The target is an NAD(P)H-dependent oxidoreductase, or possibly one domain of it: MHALIVVAHHHPRSLTHALAAHIAEGVVRAGHSAETTDLAAEGFEPRFGLADHAVHRGQASPPADVLAEQARIDRADTLVLVYPIYWWSMPALLKGWIDRVFSNGWAFDYSIGGDLRKKLQRLRVVLVGVGGADADTFERHGYAGAMRTQIDHGIFDYCGARVVRSELLLESESADPAAHLEQARRIGAELFASARRPMPA

The starting design is an 83-residue minibinder: MKNPFISKEARENAAKIGKQFLKMGNKQEQLKKLSGSQLLDLYYAAEAAGKAKEFEKVLAKDPKVLKRFLKEAKKYEKAQKKR

Structure prediction before any mutation:
Amino acid sequence: MHALIVVAHHHPRSLTHALAAHIAEGVVRAGHSAETTDLAAEGFEPRFGLADHAVHRGQASPPADVLAEQARIDRADTLVLVYPIYWWSMPALLKGWIDRVFSNGWAFDYSIGGDLRKKLQRLRVVLVGVGGADADTFERHGYAGAMRTQIDHGIFDYCGARVVRSELLLESESADPAAHLEQARRIGAELFASARRPMPA
Amino acid sequence: MKNPFISKEARENAAKIGKQFLKMGNKQEQLKKLSGSQLLDLYYAAEAAGKAKEFEKVLAKDPKVLKRFLKEAKKYEKAQKKR
Repeated sequence: MHALIVVAHHHPRSLTHALAAHIAEGVVRAGHSAETTDLAAEGFEPRFGLADHAVHRGQASPPADVLAEQARIDRADTLVLVYPIYWWSMPALLKGWIDRVFSNGWAFDYSIGGDLRKKLQRLRVVLVGVGGADADTFERHGYAGAMRTQIDHGIFDYCGARVVRSELLLESESADPAAHLEQARRIGAELFASARRPMPA
Repeated sequence: MKNPFISKEARENAAKIGKQFLKMGNKQEQLKKLSGSQLLDLYYAAEAAGKAKEFEKVLAKDPKVLKRFLKEAKKYEKAQKKR
């Protein structure tokens, strides 16, 4: 099995990068392969522009940078997104990558007057958000539920992908970093673990 | 990576991407903006379409892009041998 791990943090020595590396280690130690894309280090352009708008309207093929990202995802069984929680959501770098990469003609097919056809049914998704706030703050304001609606459902389920794990690694400044790093390695080790269970009809 | 496309469906999707790139009118300008890793990804997509030679011709027109591609390809080969 193959995992694509996408890390979205401006600082190359961030906790976010360390978590991504530990997830990759867990995947490899479990006997699978992992590939990491560092969006900041590659200088990925997150701004949706006129070329991307033409793709959305069904009038053009994606720019080459978008095509390269789509090829990376197409060879993975699982997409793992590792990011800091900014303003109770994804950072602009990651959200812009989604805006441009999860495009009409690849993630879904849509035309005016037609039904949407989802195209990413083979893709599994794992979300790993890192935040300084505590779980009580997230519960009190409904932030976790809002993120599930906007991200898990609104992005990935909308495209037919399946979010199989959604983790919030909270209290990142007051918690022991070693504990979060060990959890990241367990996420990687379990990424392709299967307990055989019949699916309900 | 020994096989970057792990399923028949993945190879077919990659082939579509390879064909989309090779149809661009501004391929040369687009390649200048890519990382070595992105160049390698598009190469494998073109290869899945049976168009690796056509992609290589596009790379050869820009020595800086070609150098960036070859550096990444060598890095990948070393990683595969150490497994």

The site centers on a target helix that offers a nonpolar patch (Ala64, Leu67, Ala68, Ala71) bordered by charged residues (Asp65, Glu69, Arg72, Asp74, Arg75). The binder covers it mainly with its first and third helices and nearby loops.

All structures and outcomes here are computed, not measured. Each variant is built on the best design so far, called the reference, and compared with it.

If histidine went into the binder in place of Leu34, would the complex be more or less stable?

Result: Much less stable, by prediction. Leu34 sits in the loop before helix 3, against target Ala64 and Asp65. With histidine, no reliable binding arrangement emerges, suggesting that a polar ring is a poor substitute here.

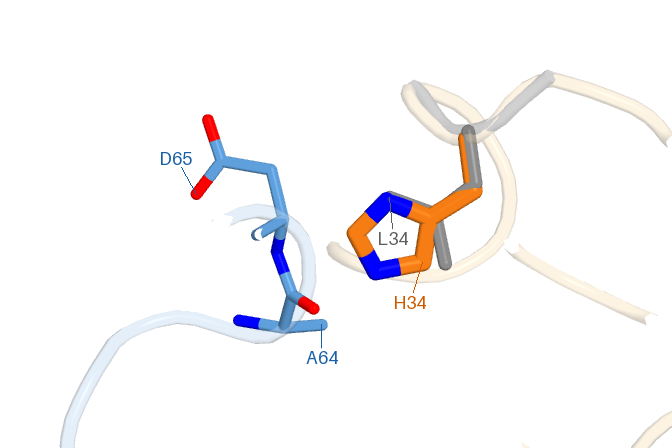
Histidine (orange) in place of Leu34 (gray), overlaid on the reference pose, with target Ala64 and Asp65 in blue. Here and below, any dashes link polar atoms that lie close in one sampled model; the discussion ignores those that don't recur across predictions.

How does tryptophan in place of Leu34 affect the binder?

Result: It probably underperforms the reference by a wide margin. Again the binder cannot be placed with confidence. Since both rings fail, leucine's compact, branched shape may matter as much as its hydrophobicity.

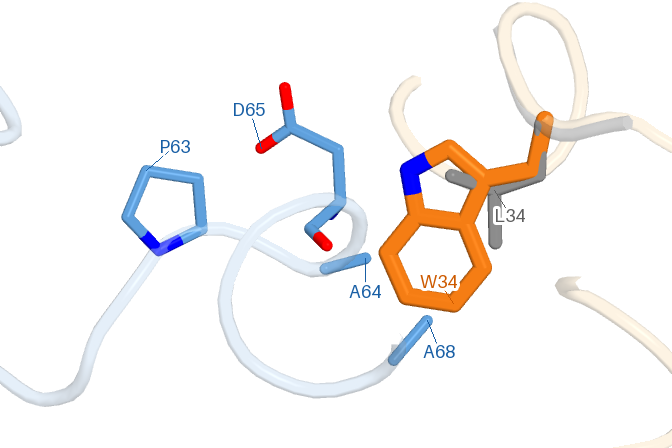
Tryptophan in place of Leu34, overlaid on the reference pose near target Pro63, Ala64, Asp65 and Ala68.

With glutamine in place of Met1, tryptophan in place of Gln20 and tyrosine in place of Met24, is binding stronger or weaker?

Result: Predicted to be far weaker. Binder Met1 has no steady contact, but Gln20 rests on target Leu67, and Met24 on Pro63, Ala64 and Leu67. The variant finds no dependable pose. The rings may crowd this patch, though no single replacement can be blamed.

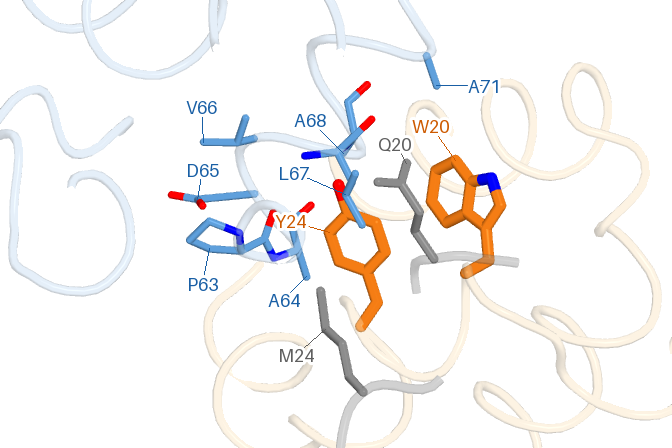
Tryptophan in place of Gln20 and tyrosine in place of Met24, overlaid on the reference pose near target Pro63, Ala64 and Leu67.

Does tryptophan in place of Met1 help or harm binding?

Result: It harms predicted binding. Neither residue at the binder's tip touches the target consistently. Binder Ile6 takes over from Phe5 against target Arg75, but that exchange does not clearly explain the decline.

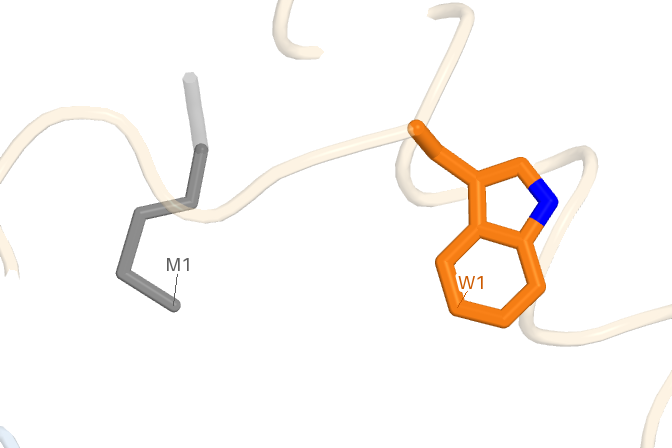
Tryptophan in place of Met1, with the earlier binder overlaid on the new pose and no target residue close enough to draw.

With serine in place of Asp41, is binding predicted to drop?

Result: No, it is predicted to rise, and this variant becomes the reference. Asp41, on helix 3, forms salt bridges with target Arg72 and Arg75 but lies near the negative Glu35. Serine instead nestles against target Ala68 and hydrogen-bonds to its backbone and to Arg75. Relief from charge repulsion may outweigh losing the salt bridges and binder Glu9's packing against target Arg122.

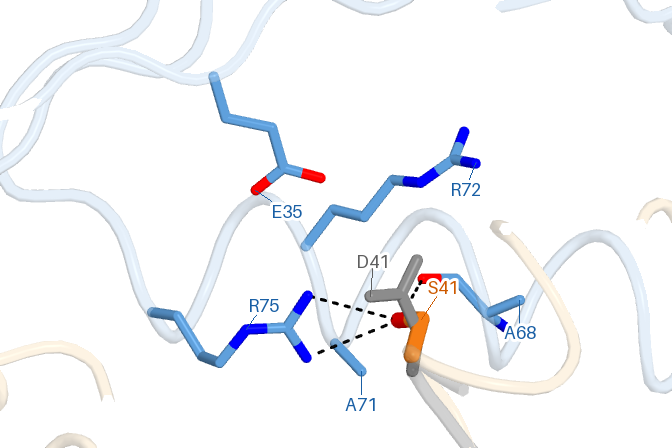
Serine in place of Asp41, with target Glu35, Ala68, Arg72 and Arg75.

Would glutamate in place of Ile6 make the complex more or less stable?

Result: Far less stable, as modelled. In the reference, this loop isoleucine leans on target Arg75. Glutamate might seem a natural partner for arginine, yet no convincing pose forms. Lost nonpolar contact is one possible cause.

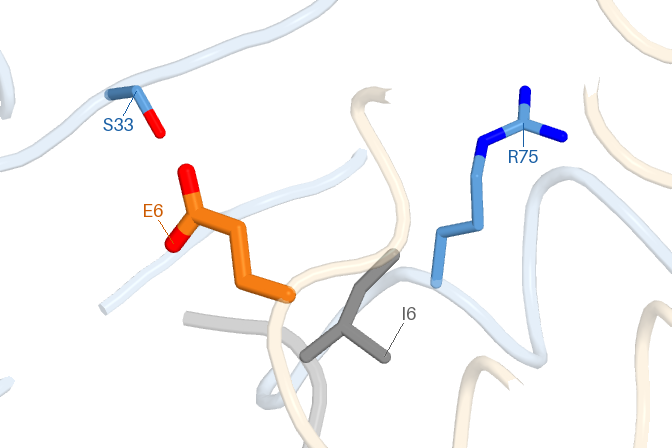
Glutamate in place of Ile6, overlaid on the reference pose near target Ser33 and Arg75.

How does the binder fare with leucine in place of Ala10?

Result: It probably underperforms the reference. Ala10, on helix 1, only grazes target Asp74 and Arg122. Leucine presses against both and against Arg75, but binder Ser41 loses its hydrogen bond to Arg75. A greasy side chain may be a poor match for these charged neighbors.

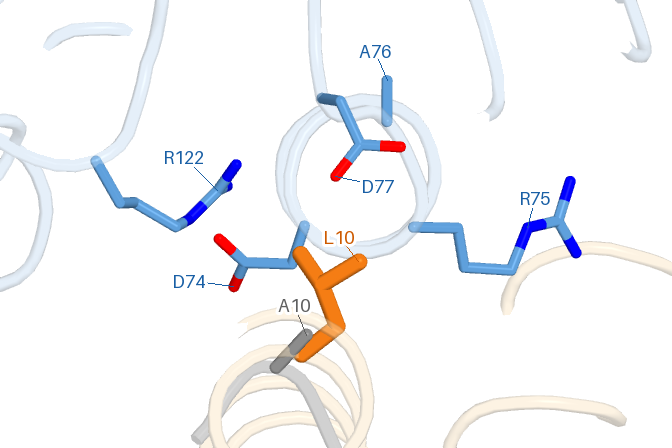
Leucine in place of Ala10, with target Asp74, Arg75 and Arg122.

Is binding stronger or weaker with tryptophan in place of Leu42?

Result: Much weaker, by prediction. Leu42, on helix 3, covers target Leu67 and Ala68. Tryptophan keeps those contacts and adds packing and a backbone hydrogen bond at Ala64. However, binder Met24 leaves target Pro63, while binder Phe5 and Ile6 find new partners. The large ring seems to disturb the wider fit.

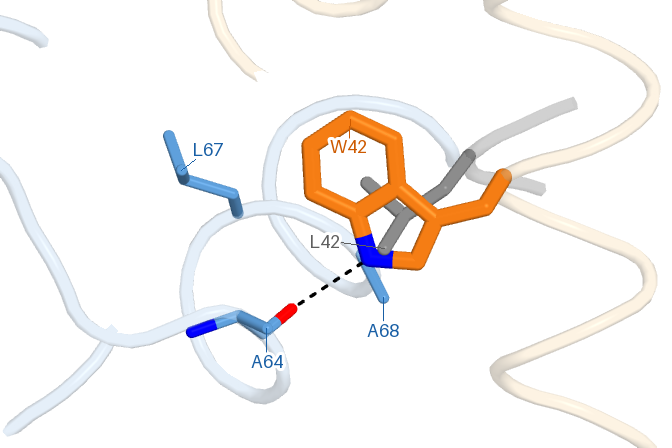
Tryptophan in place of Leu42, with target Ala64, Leu67 and Ala68.

Does arginine in place of Asn13 help or harm?

Result: It helps predicted binding and is carried forward. Asn13, on helix 1, simply rests against target Asp74. Arginine adds a salt bridge to it and hydrogen-bonds to the backbones of target Trp106 and Lys119. Its reach and charge apparently outweigh sitting near the target's positive Arg122. Elsewhere, binder Lys16 gains a hydrogen bond to the target's Gly105 backbone, and binder Pro4 and Phe5 settle against Arg75 and Asp74, respectively.

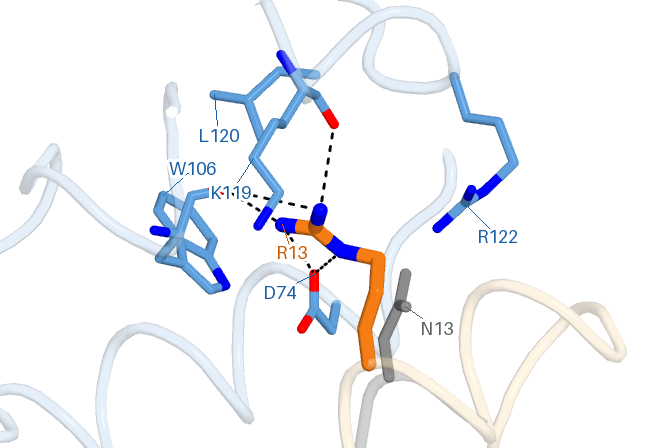
Arginine in place of Asn13, with target Asp74, Trp106, Lys119 and Arg122.

With phenylalanine in place of Pro4, lysine in place of Ile6 and glutamine in place of Ala10, how does the binder compare with the reference?

Result: It is predicted to bind better, and all three replacements are kept. Phe4 lies against target Arg75, as proline did. Ile6 had come to rest on target Asp77, whereas Lys6 only brushes target Met1. Gln10 hydrogen-bonds to the backbones of target Asp74 and Arg75 and contacts Arg122, so it may suit this polar spot better than leucine, though its effect is not isolated. Binder Phe5 also reaches target Ala71, while Ser41 loses its hydrogen bonds to the target backbone and Arg13 its packing against Trp106.

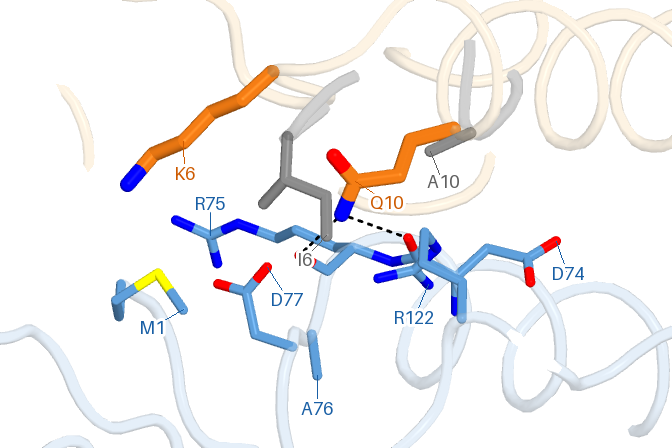
Glutamine in place of Ala10 and lysine in place of Ile6, with target Met1, Asp74, Arg75, Asp77 and Arg122.

Suppose the binder has glutamate in place of Leu42. Is binding predicted to drop?

Result: Yes, sharply. The binder adopts a different pose, with the glutamate touching target Ala71 and forming a salt bridge with Arg75. That pairing apparently cannot make up for leucine's nonpolar fit over Leu67 and Ala68.

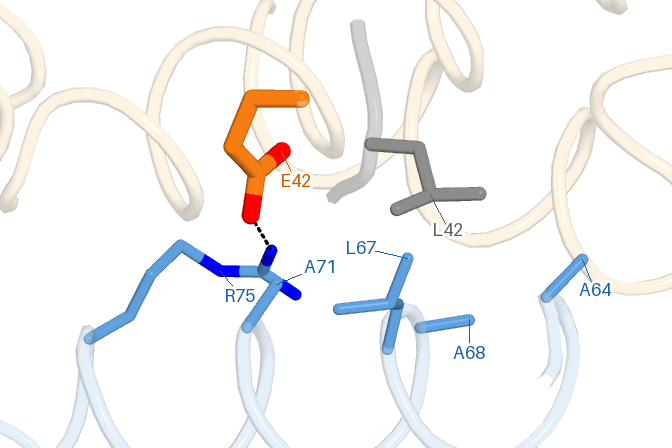
Glutamate in place of Leu42, with target Leu67, Ala68, Ala71 and Arg75.

Would the complex be more or less stable with isoleucine in place of Lys6, leucine in place of Gln30 and isoleucine in place of Gln38?

Result: Predicted to be much less stable, with no trustworthy pose. Gln30, on helix 2, hydrogen-bonds to the target's Ala64 backbone, and Gln38, on helix 3, to target Glu69. Nonpolar side chains cannot make those bonds. That is a plausible cause, although the replacements are not tested separately.

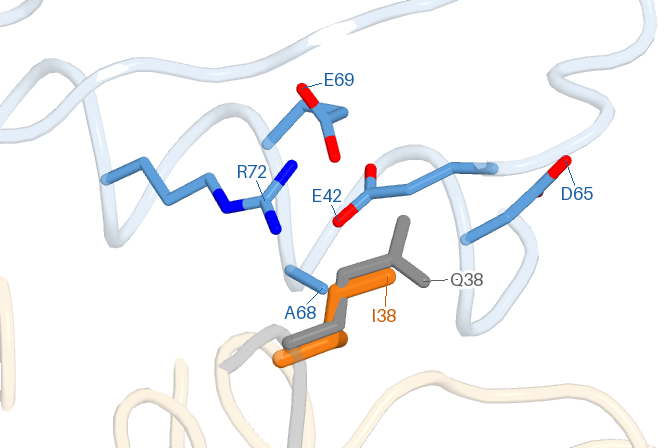
Isoleucine in place of Gln38, overlaid on the reference pose near target Ala68, Glu69 and Arg72.

How do tyrosine in place of Arg13, asparagine in place of Gln38 and methionine in place of Leu42 affect the binder?

Result: It probably falls far short of the reference. Met42 retains leucine's partners, and Asn38 still hydrogen-bonds to target Glu69, adding a bond to Arg72. Tyr13 touches target Asp74 and Arg122 but lacks arginine's salt bridge and backbone bonds, and binder Gln10 loses its bond to Asp74. Position 13 is the likeliest suspect, but the others may contribute.

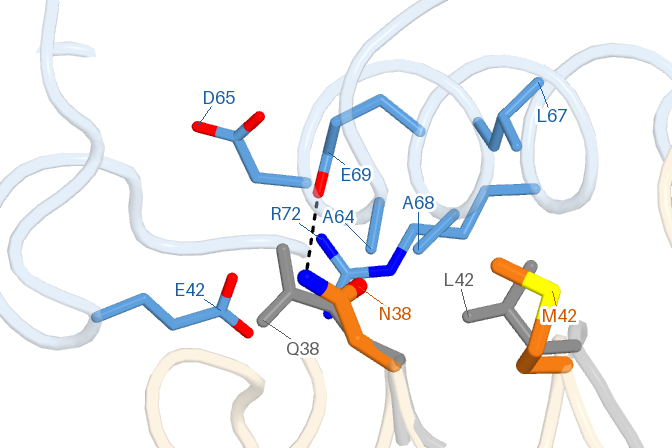
Asparagine in place of Gln38 and methionine in place of Leu42, with target Leu67, Ala68, Glu69 and Arg72.

Is binding stronger or weaker with glutamine in place of Arg13, arginine in place of Lys16 and leucine in place of Ser37?

Result: Weaker, as computed. Gln13 scarcely reaches target Asp74, and Arg16 loses lysine's bond to the Gly105 backbone. On helix 3, Leu37 gives up serine's hydrogen bonds to target Glu42 and Arg72. Any of these polar losses could matter.

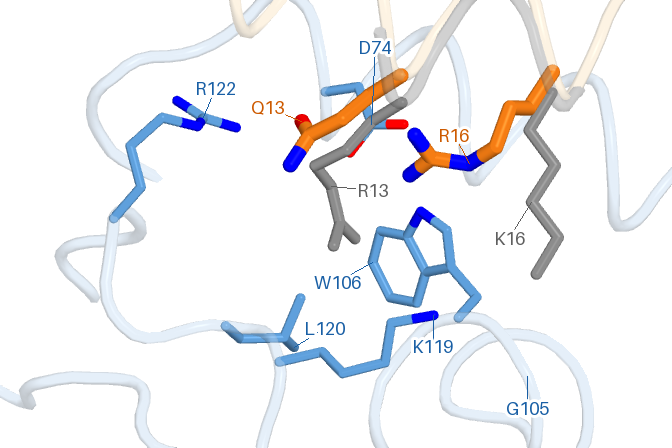
Glutamine in place of Arg13 and arginine in place of Lys16, with target Asp74, Gly105, Trp106 and Lys119.

Does glutamine in place of Arg13, on its own, help or harm?

Result: It harms predicted binding. The salt bridge to target Asp74 and the bonds to the Trp106 and Lys119 backbones disappear, leaving a glancing touch on Asp74. Like asparagine, glutamine seems to lack the length and charge this position rewards.

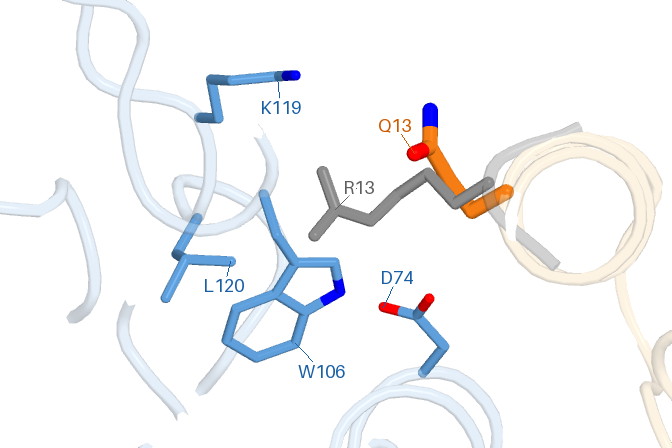
Glutamine in place of Arg13, with target Asp74, Trp106, Lys119 and Leu120.

The best design overall carries Phe4, Lys6, Gln10, Arg13 and Ser41. It has a confidently modelled interface and is predicted to be far better than the start: MKNFFKSKEQRERAAKIGKQFLKMGNKQEQLKKLSGSQLLSLYYAAEAAGKAKEFEKVLAKDPKVLKRFLKEAKKYEKAQKKR

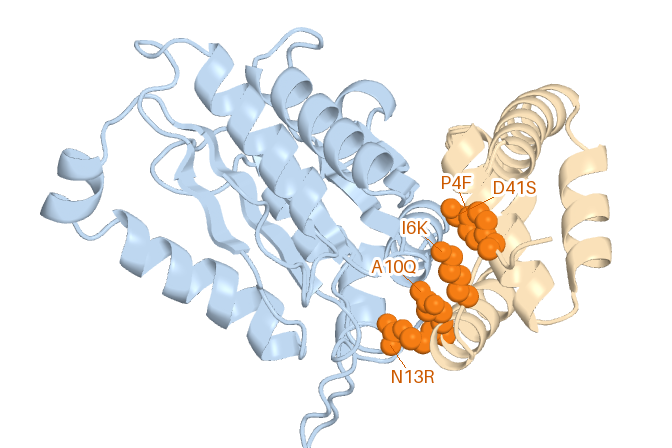
The final complex, with the target in pale blue, the binder in pale orange and side chains that differ from the start as orange spheres.

So what does this target want? Over its nonpolar patch, the predictions favor keeping leucine at binder positions 34 and 42. Binder Ile17, Phe21 and Met24 also cover this surface, though none is tested alone. At the charged edge, the predictions favor arginine at 13, reaching target Asp74 and the neighboring backbone, and small, neutral serine over aspartate at 41. Binder Phe4, Lys6 and Gln10 are favored as a group, and the case for keeping hydrogen-bonding side chains at 16, 30, 37 and 38 likewise rests on combined replacements.

The predictions argue against rings at binder position 34, tryptophan or glutamate at 42, glutamate at 6, leucine at 10 and tryptophan at 1. They also suggest judging each new contact by what it costs the rest of the interface.